The target is holo-[acyl-carrier-protein] synthase from Candidatus Desantisbacteria.

Target sequence: MIEGIGIDIVEVKKIRAALRKWGDGFLKKVFTGNEKKYCGSKRFPLLHFAGRFAAKEAIAKALKTGFWRKGLKWTDFEIINNGDGVAEVRVGERQKKRLRGRKVLVSISHCKDYAVANAIIFKK

Starting minibinder sequence: GMTEEEKKKKGKEKLKEYIENIETYLENGEEGQALFTAASFFIKFEDLLPEDFVKELSKKLKALLNAEDSEEIVEALKEVLKVMKEELAK

Here is the predicted structure of the unmutated complex.
Amino acid sequence: MIEGIGIDIVEVKKIRAALRKWGDGFLKKVFTGNEKKYCGSKRFPLLHFAGRFAAKEAIAKALKTGFWRKGLKWTDFEIINNGDGVAEVRVGERQKKRLRGRKVLVSISHCKDYAVANAIIFKK
Amino acid sequence: GMTEEEKKKKGKEKLKEYIENIETYLENGEEGQALFTAASFFIKFEDLLPEDFVKELSKKLKALLNAEDSEEIVEALKEVLKVMKEELAK
């Protein structure tokens, strides 16, 4: 059963500007250590950072539309690529009990100037 | 595109919406979510708002993003709200 749906789009240039203005403070508050390592290893790191930011925003929106009103942090959801490059979501300990029996599904796409993501909160 | 009048109107609407959301999270002791909301507002809507406001808000957000404990985060959020409310009142 789908319990929430969210979508978000972000301009890559706005993520670049946030990094320039706020530096490591922004990175540490938004991305996990693993996400920073993964995105930083890519040919175009800002596209991947922007994609993850959009994914976390989409997850936040999906939680709001599905009777889920509790607050969250960006690091409560870690975006992971598996061995075939498909994006998966790891739920942090703060949210694990609240989401028991549910899956968070995301899809991310980007071009030169934009990243878009959607998220679904699904209960079997 | 959006006209300058449409940008100003949308910017003010978003400013009001996000102030209310941040205040609600702070009242509920959810400063992490308030931080998320404040930073997201800037990233998504800064280009709809006056340059002087954007510069001042960016300074307050930098302090907020570097705050390490709950007390520092709450104090930084109060400064962020002060700047946002002053702009809304104009």
């Amino acid at each position: 059963m789908i319990e929430g749906i969210g979508i978000d789009i972000v301009e890559v240039k706005k993520i670049r500007a946030a990094l320039r203005k706020w530096g490591d403070g922004f990175l540490k508050k938004v991305f996990t250590g693993n996400e920073k390592k993964y995105c930083g290893s890519k040919r175009f790191p800002l596209l991947h950072f922007a994609g993850r930011f959009a994914a976390k925003e989409a997850i936040a929106k999906a939680l709001k539309t599905g009777f889920w009103r509790k607050g969250l942090k960006w690091t409560d959801f870690e975006i992971i690529n598996n061995g075939d490059g498909v994006a998966e979501v790891r739920v942090g300990e703060r949210q694990k009990k609240r989401l028991r029996g549910r899956k968070v599904l995301v899809s991310i796409s980007h071009c030169k100037d934009y990243a878009v993501a959607n998220a679904i909160i699904f209960k079997k | 595109g959006m006209t300058e009048e449409e940008k100003k109107k949308k910017g003010k609407e978003k400013l009001k919406e996000y102030i209310e959301n941040i205040e609600t999270y702070l009242e509920n002791g959810e400063e992490g979510q308030a931080l998320f909301t404040a930073a997201s507002f800037f990233i998504k809507f800064e280009d709809l708002l006056p340059e002087d406001f954007v510069k001042e808000l960016s300074k307050k957000l930098k302090a907020l993003l570097n705050a390490e404990d709950s007390e520092e985060i709450v104090e930084a959020l109060k400064e962020v709200l002060k700047v946002m409310k002053e702009e809304l009142a104009k």

All structures and outcomes described here are computed predictions, and none is an experimental measurement.

## Trial 1

What happens when the binder takes p.Glu30Arg in a loop and p.Phe36Tyr in helix 2?

It ranks worse than the starting design, which remains the incumbent. Arg30 lies against the target's Trp68, Arg69 and Lys70 but loses glutamate's hydrogen bond to the Gly71 backbone. Tyr36 adds a hydrogen bond to target Glu57. Bringing positive charge to a basic loop may outweigh that gain, though neither change is tested alone.

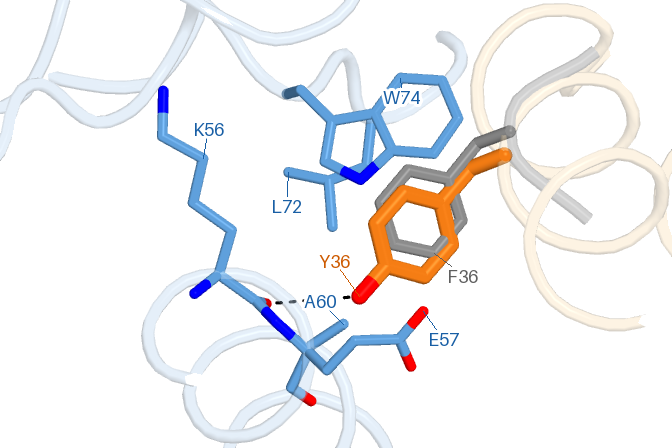
The p.Phe36Tyr change, with the old side chain gray, the new one orange and target residues, including Glu57, Ala60 and Trp74, blue. Throughout, dashed lines are the polar contacts of just the one model drawn; the text goes by what most predictions agree on, which may be fewer bonds.

## Trial 2

How do p.Phe42Tyr in helix 2 and p.Ser58Ile in helix 3 fare together?

The predicted effect is negative. In the incumbent, Phe42 touches target Lys21 and Trp22, and Ser58 hydrogen-bonds to that tryptophan. The variant cannot be placed reliably, so isoleucine's lack of a hydroxyl is only a possible cause.

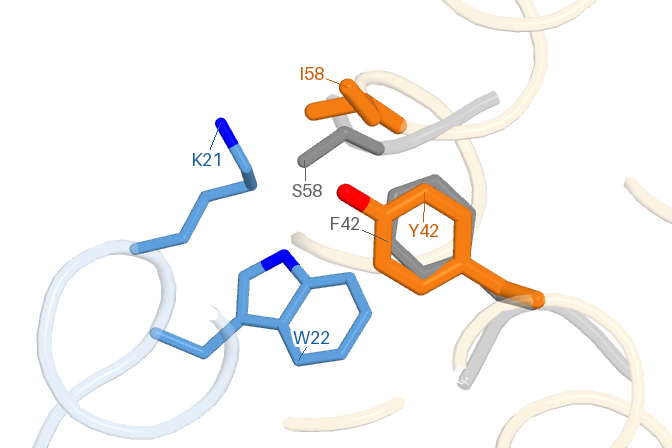
The p.Phe42Tyr and p.Ser58Ile changes beside target Lys21 and Trp22.

## Trial 3

What follows from p.Gln33His and p.Leu35Phe, both in helix 2?

This pair ranks worse. The original Gln33 hydrogen-bonds to the backbone of target Leu72, while Leu35 rests against target Lys29 and Trp74. Rigid rings may fit poorly here, but the variant's position is too uncertain to tell.

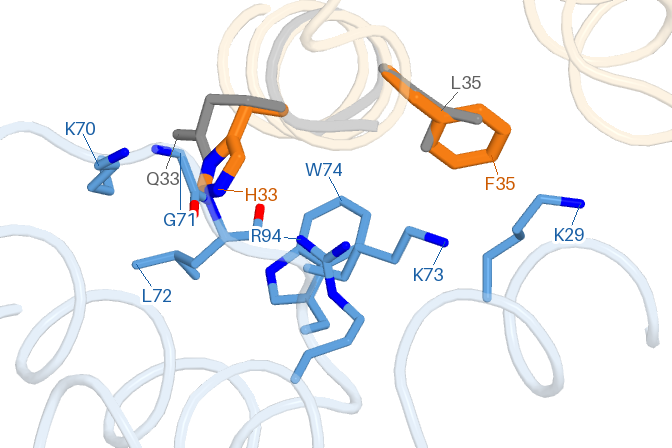
The p.Gln33His and p.Leu35Phe changes, overlaid on the earlier design's pose, near target Lys29, Leu72 and Trp74.

## Trial 4

How does the design respond to p.Lys44His in helix 2?

It ranks better and becomes the incumbent. Lys44 forms a salt bridge with target Asp8 but sits near the like-charged target Lys61. His44 instead hydrogen-bonds to the target's Asp8 and Ile9 backbone and touches its Glu57. A mostly neutral ring plausibly keeps the polar pairing while easing repulsion.

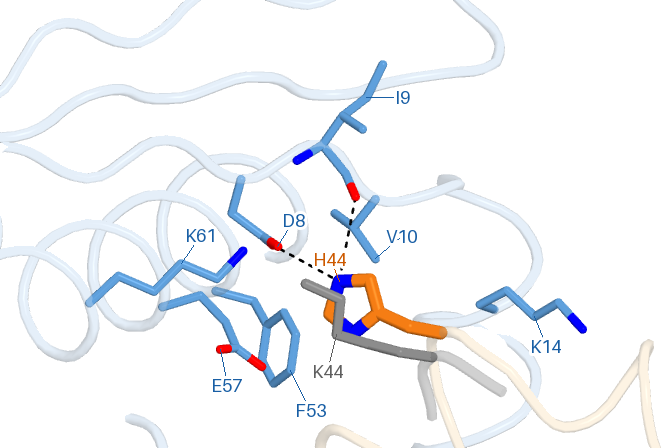
The p.Lys44His change among target Asp8, Ile9, Glu57 and Lys61.

## Trial 5

What do p.Leu61Trp and p.Leu65Lys do in helix 3?

Their predicted effect is strongly negative. Both leucines touch target Trp22, and binder Leu65 also covers target Gly25, Phe26 and Lys29. No dependable arrangement emerges for the variant. Extra bulk and charge may disrupt this largely nonpolar patch.

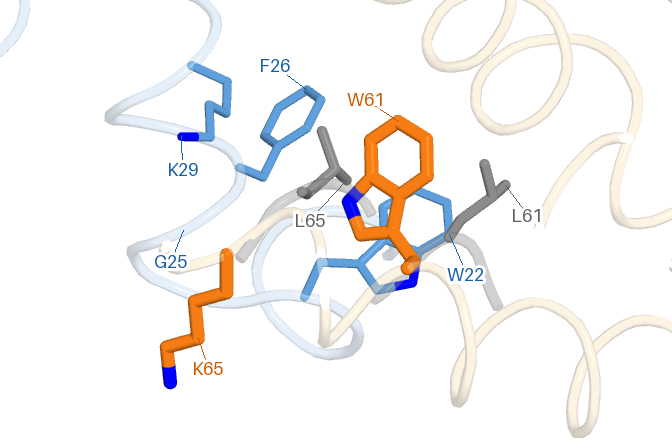
The p.Leu61Trp and p.Leu65Lys changes with target Trp22, Gly25, Phe26 and Lys29.

## Trial 6

Where does a design with p.Leu35Ile and p.Leu65Gln rank?

It ranks worse. Ile35 still meets target Lys29, but Gln65 loses leucine's contacts with target Gly25 and Phe26. Reduced nonpolar coverage may be the cost, despite a new hydrogen bond from binder Tyr18 to target Glu57.

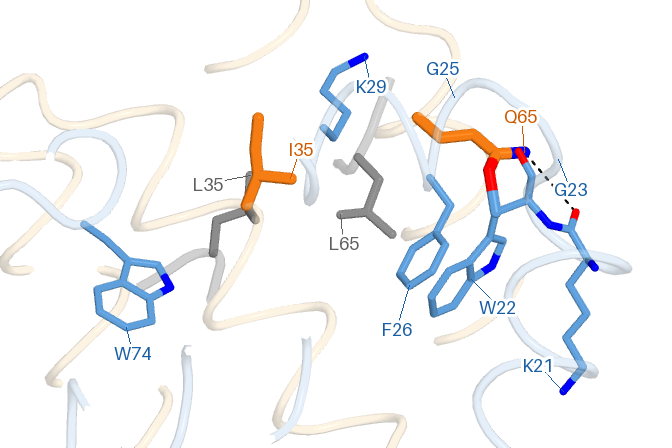
The p.Leu35Ile and p.Leu65Gln changes near target Trp22, Phe26, Lys29 and Trp74.

## Trial 7

What about p.Leu65Trp alone?

The predicted effect is negative. Trp65 keeps leucine's partners and also reaches target Trp74, but binder Ile43 loses touch with target Trp22. The large ring may disturb neighbouring packing even as it extends its own.

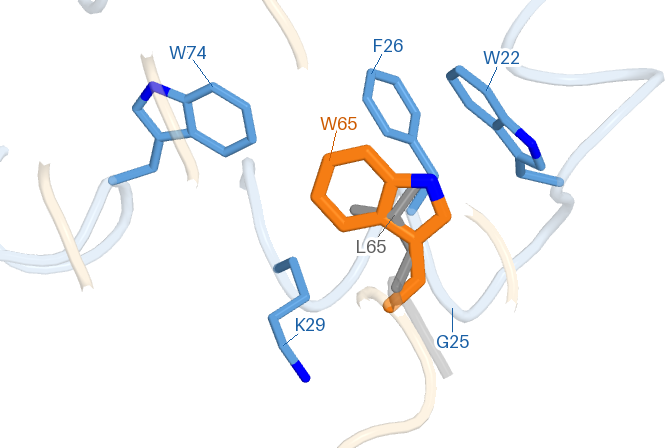
The p.Leu65Trp change with target Trp22, Gly25, Phe26, Lys29 and Trp74.

## Trial 8

What comes of combining p.Gly32His and p.Leu35Met in helix 2?

The variant ranks far better, and both changes are carried forward. Gly32 only grazes target Leu72, whereas His32 rests against target Lys73. Met35 retains leucine's contact with target Lys29. Histidine may fill empty space and steady the helix, and flexible methionine may fit more easily, but their contributions cannot be separated.

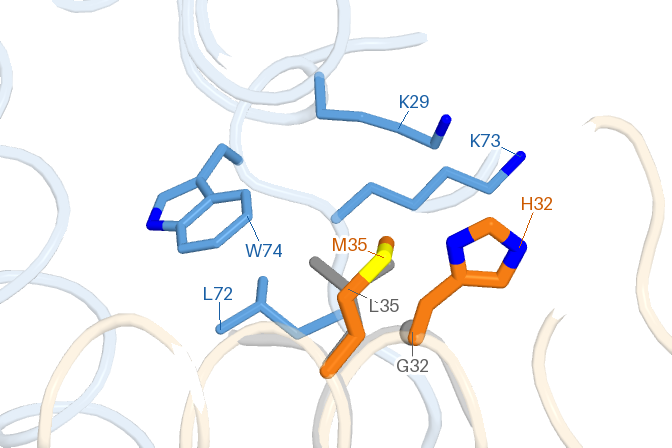
The p.Gly32His and p.Leu35Met changes beside target Lys29, Leu72, Lys73 and Trp74.

## Trial 9

How does a design with p.Glu30Asp and p.Leu65Gln compare with the incumbent?

It ranks far worse. Asp30 gains hydrogen bonds to the target backbone at Lys70 and Gly71, as Gln65 does at Trp22 and Phe26. However, leucine's packing against target Phe26 and Lys29 disappears, along with the salt bridge from binder Glu46 to target Lys14. The new bonds apparently fail to repay those losses.

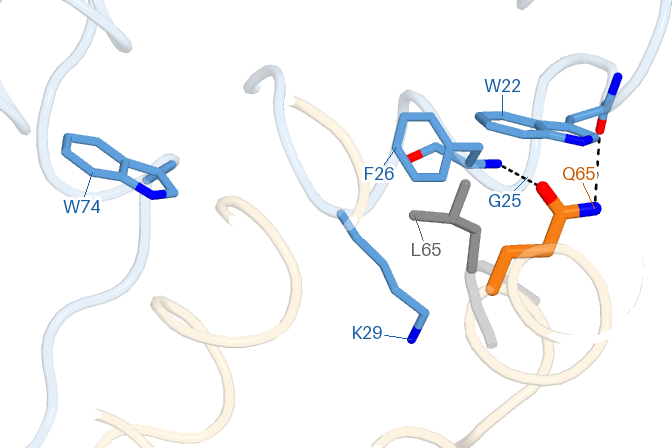
The p.Leu65Gln change near target Trp22, Gly25, Phe26 and Lys29.

## Trial 10

What is the effect of p.Asp69Asn in a binder loop?

The ranking is about the same, and the incumbent stays. Neither side chain makes lasting contact with the target, which probably explains why removing the charge matters little.

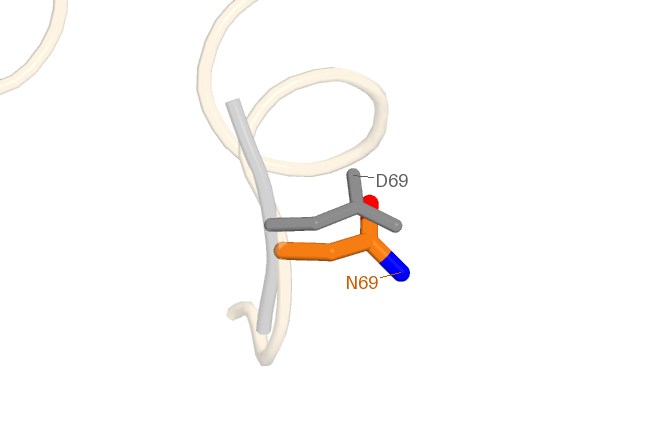
The p.Asp69Asn change, with no target residue close enough to draw.

## Trial 11

How does p.Leu61Tyr fare in helix 3?

The predicted effect is strongly negative. Tyr61 still touches target Trp22, but binder Ile43, His44 and Glu46 lose packing against target Trp22, Asp8 and Lys14, respectively. Other contacts form, suggesting that the larger ring shifts the interface into a poorer fit.

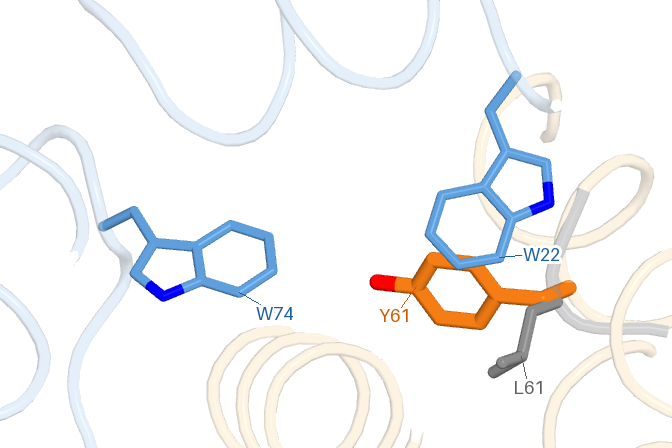
The p.Leu61Tyr change beside target Trp22 and Trp74.

## Trial 12

What does p.Lys9Val do in helix 1?

Its predicted effect is roughly neutral, and it is not kept. Neither the charged lysine nor the nonpolar valine engages the target consistently.

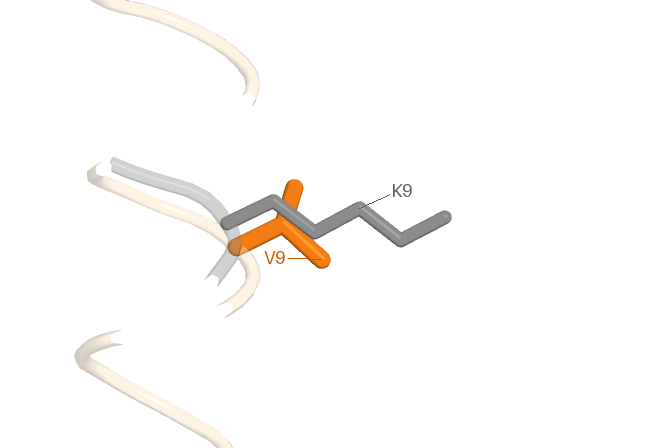
The p.Lys9Val change, with no target residue within drawing distance.

## Trial 13

What results from pairing p.Leu61Arg with p.Leu65Val?

The design ranks far worse and has no trustworthy placement. A charged arginine and a shorter, branched valine may both be poor substitutes for the leucines around target Trp22.

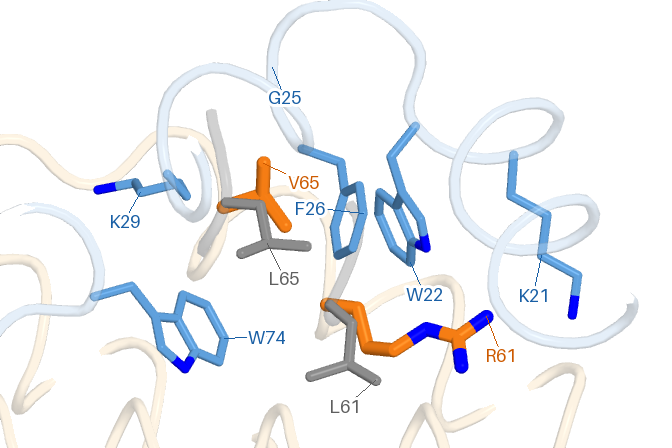
The p.Leu61Arg and p.Leu65Val changes with target Trp22, Gly25, Phe26 and Lys29.

## Trial 14

How does p.Met35Lys affect the ranking?

The variant ranks far worse. Met35 lies against target Lys29, so lysine could bring positive charges together. That remains an inference, because the new complex is not modelled with confidence.

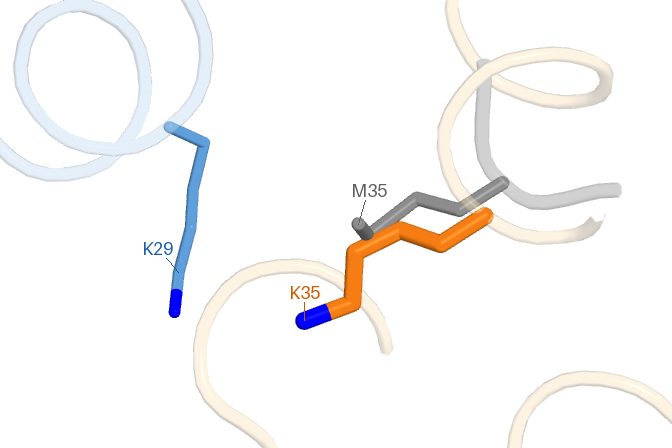
The p.Met35Lys change next to target Lys29.

## Trial 15

What happens with p.Ser40Lys in helix 2?

A strongly negative effect is predicted. Serine's hydrogen bond to target Glu57 becomes a salt bridge, but binder His44 loses both its hydrogen bond and its packing with target Asp8. The long lysine probably crowds a site that suits a small polar group.

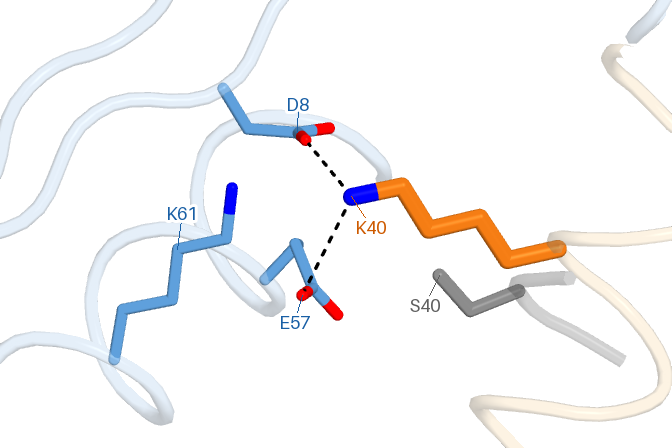
The p.Ser40Lys change among target Asp8, Glu57 and Lys61.

## Trial 16

Where does p.Phe36Ile leave the design?

It ranks about level with the incumbent, which is retained. Phe36 touches target Glu57, Ala60, Leu72 and Trp74, whereas Ile36 meets only the target's Lys29 and Trp74. The ring's wider reach therefore seems dispensable.

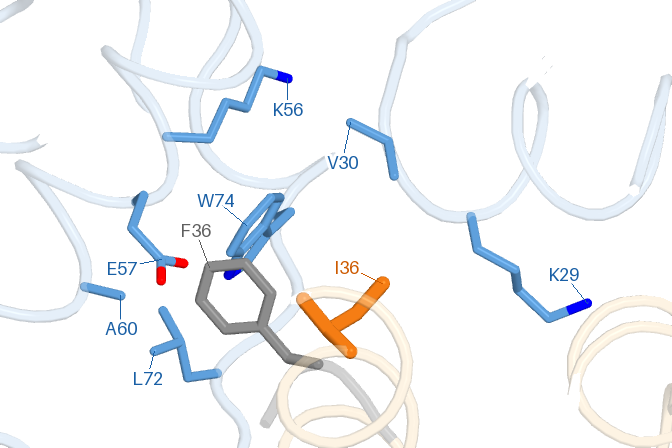
The p.Phe36Ile change near target Lys29, Glu57, Ala60, Leu72 and Trp74.

## Trial 17

What do p.Phe36Val in helix 2 and p.Ala76Asn in helix 4 do together?

The predicted effect is positive, and this design becomes the incumbent. Of phenylalanine's partners, Val36 keeps only target Trp74, while binder His32 gains hydrogen bonds to the target backbone at Lys29 and Trp74. The smaller valine may let helix 2 settle differently. Binder position 76 has no persistent target contact before or after, but a contribution from it cannot be excluded.

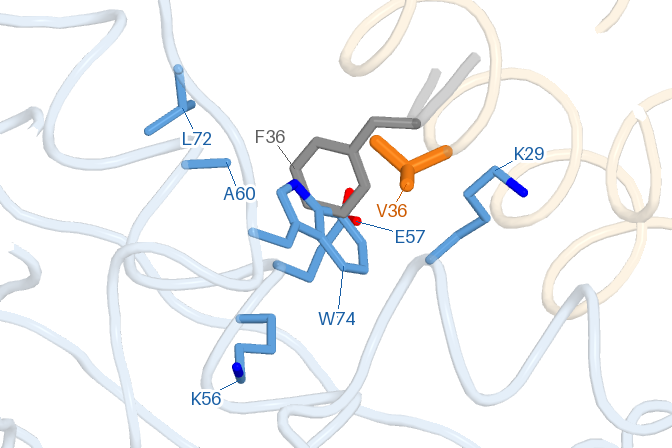
The p.Phe36Val change with target Lys29, Glu57, Ala60, Leu72 and Trp74.

## Trial 18

How does the design take p.Ser58Asp in helix 3?

The ranking hardly moves, so serine stays. Asp58 preserves a hydrogen bond to target Trp22 and adds a salt bridge to target Lys21, but the backbone hydrogen bond to Trp22 goes, and binder Leu65 leaves target Gly25. The gains and losses may cancel.

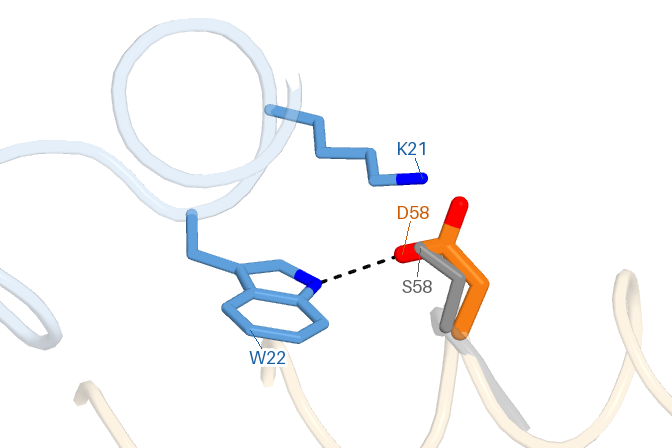
The p.Ser58Asp change beside target Lys21 and Trp22.

## Trial 19

What follows from p.Ile43Ala in helix 2 with p.Leu65Phe in helix 3?

The pair ranks far worse. Ile43 nestles among target Ile15, Ala18, Trp22, Phe26 and Phe53, where alanine would probably leave a cavity. Phenylalanine may also crowd leucine's place beside target Trp22 and Phe26. With no reliable model of the complex, neither explanation can be singled out.

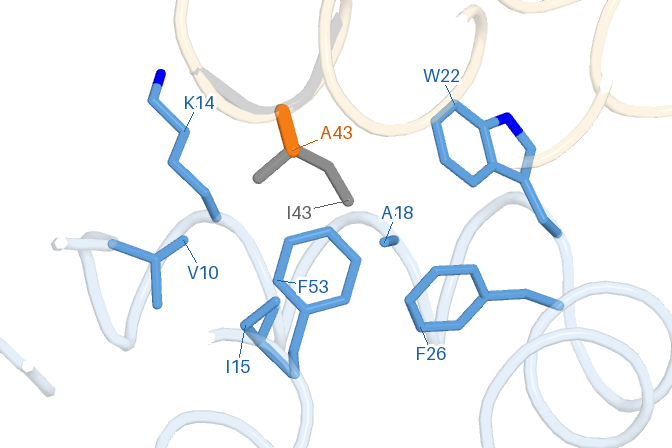
The p.Ile43Ala change, overlaid on the earlier design's pose, among target Ile15, Ala18, Trp22, Phe26 and Phe53.

## What the predictions favor

The best design comes from trial 17 and ranks far better than the start, with a confidently predicted interface. It carries p.Gly32His, p.Leu35Met, p.Phe36Val, p.Lys44His and p.Ala76Asn.

Final sequence: GMTEEEKKKKGKEKLKEYIENIETYLENGEEHQAMVTAASFFIHFEDLLPEDFVKELSKKLKALLNAEDSEEIVENLKEVLKVMKEELAK

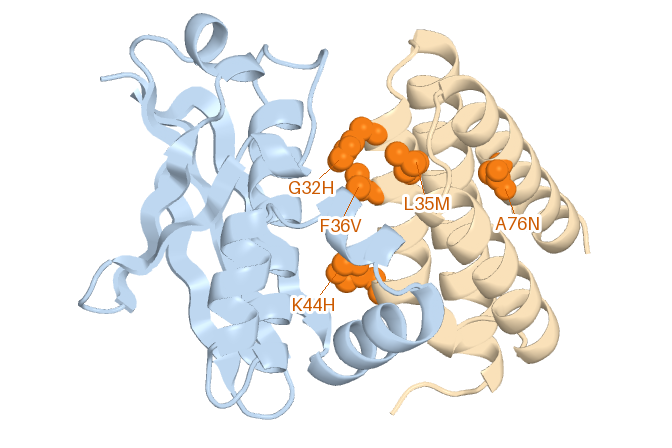
The whole final complex, with the target pale blue, the binder pale orange and side chains that differ from the start as orange spheres.

The predictions favor a nonpolar centre built from binder helices 2 and 3. The binder's Ile43 fills the hollow lined by target Trp22, Phe26 and Phe53, while its Phe42, Leu61 and Leu65 surround that tryptophan. Leucine is preferred at 61 and 65 over every alternative tried, although only Tyr61 and Trp65 are tested alone.

Near target Lys29, Lys73 and Trp74, the favored binder combination is histidine at 32, methionine at 35 and a compact nonpolar residue at 36. Facing the target's acidic Glu57 and Asp8, the binder's small Ser40 and mostly neutral His44 each rank better than lysine. Binder Glu46 and Asp47 pair with target Lys14, and position 58 accepts serine or aspartate as a hydrogen-bond partner for target Trp22.

The predictions argue against lysine at binder positions 35, 40 and 44, large rings at 61 and 65, and probably a polar residue at 65 or a truncated one at 43. They give little reason to add a salt bridge or hydrogen bond at the expense of the surrounding fit.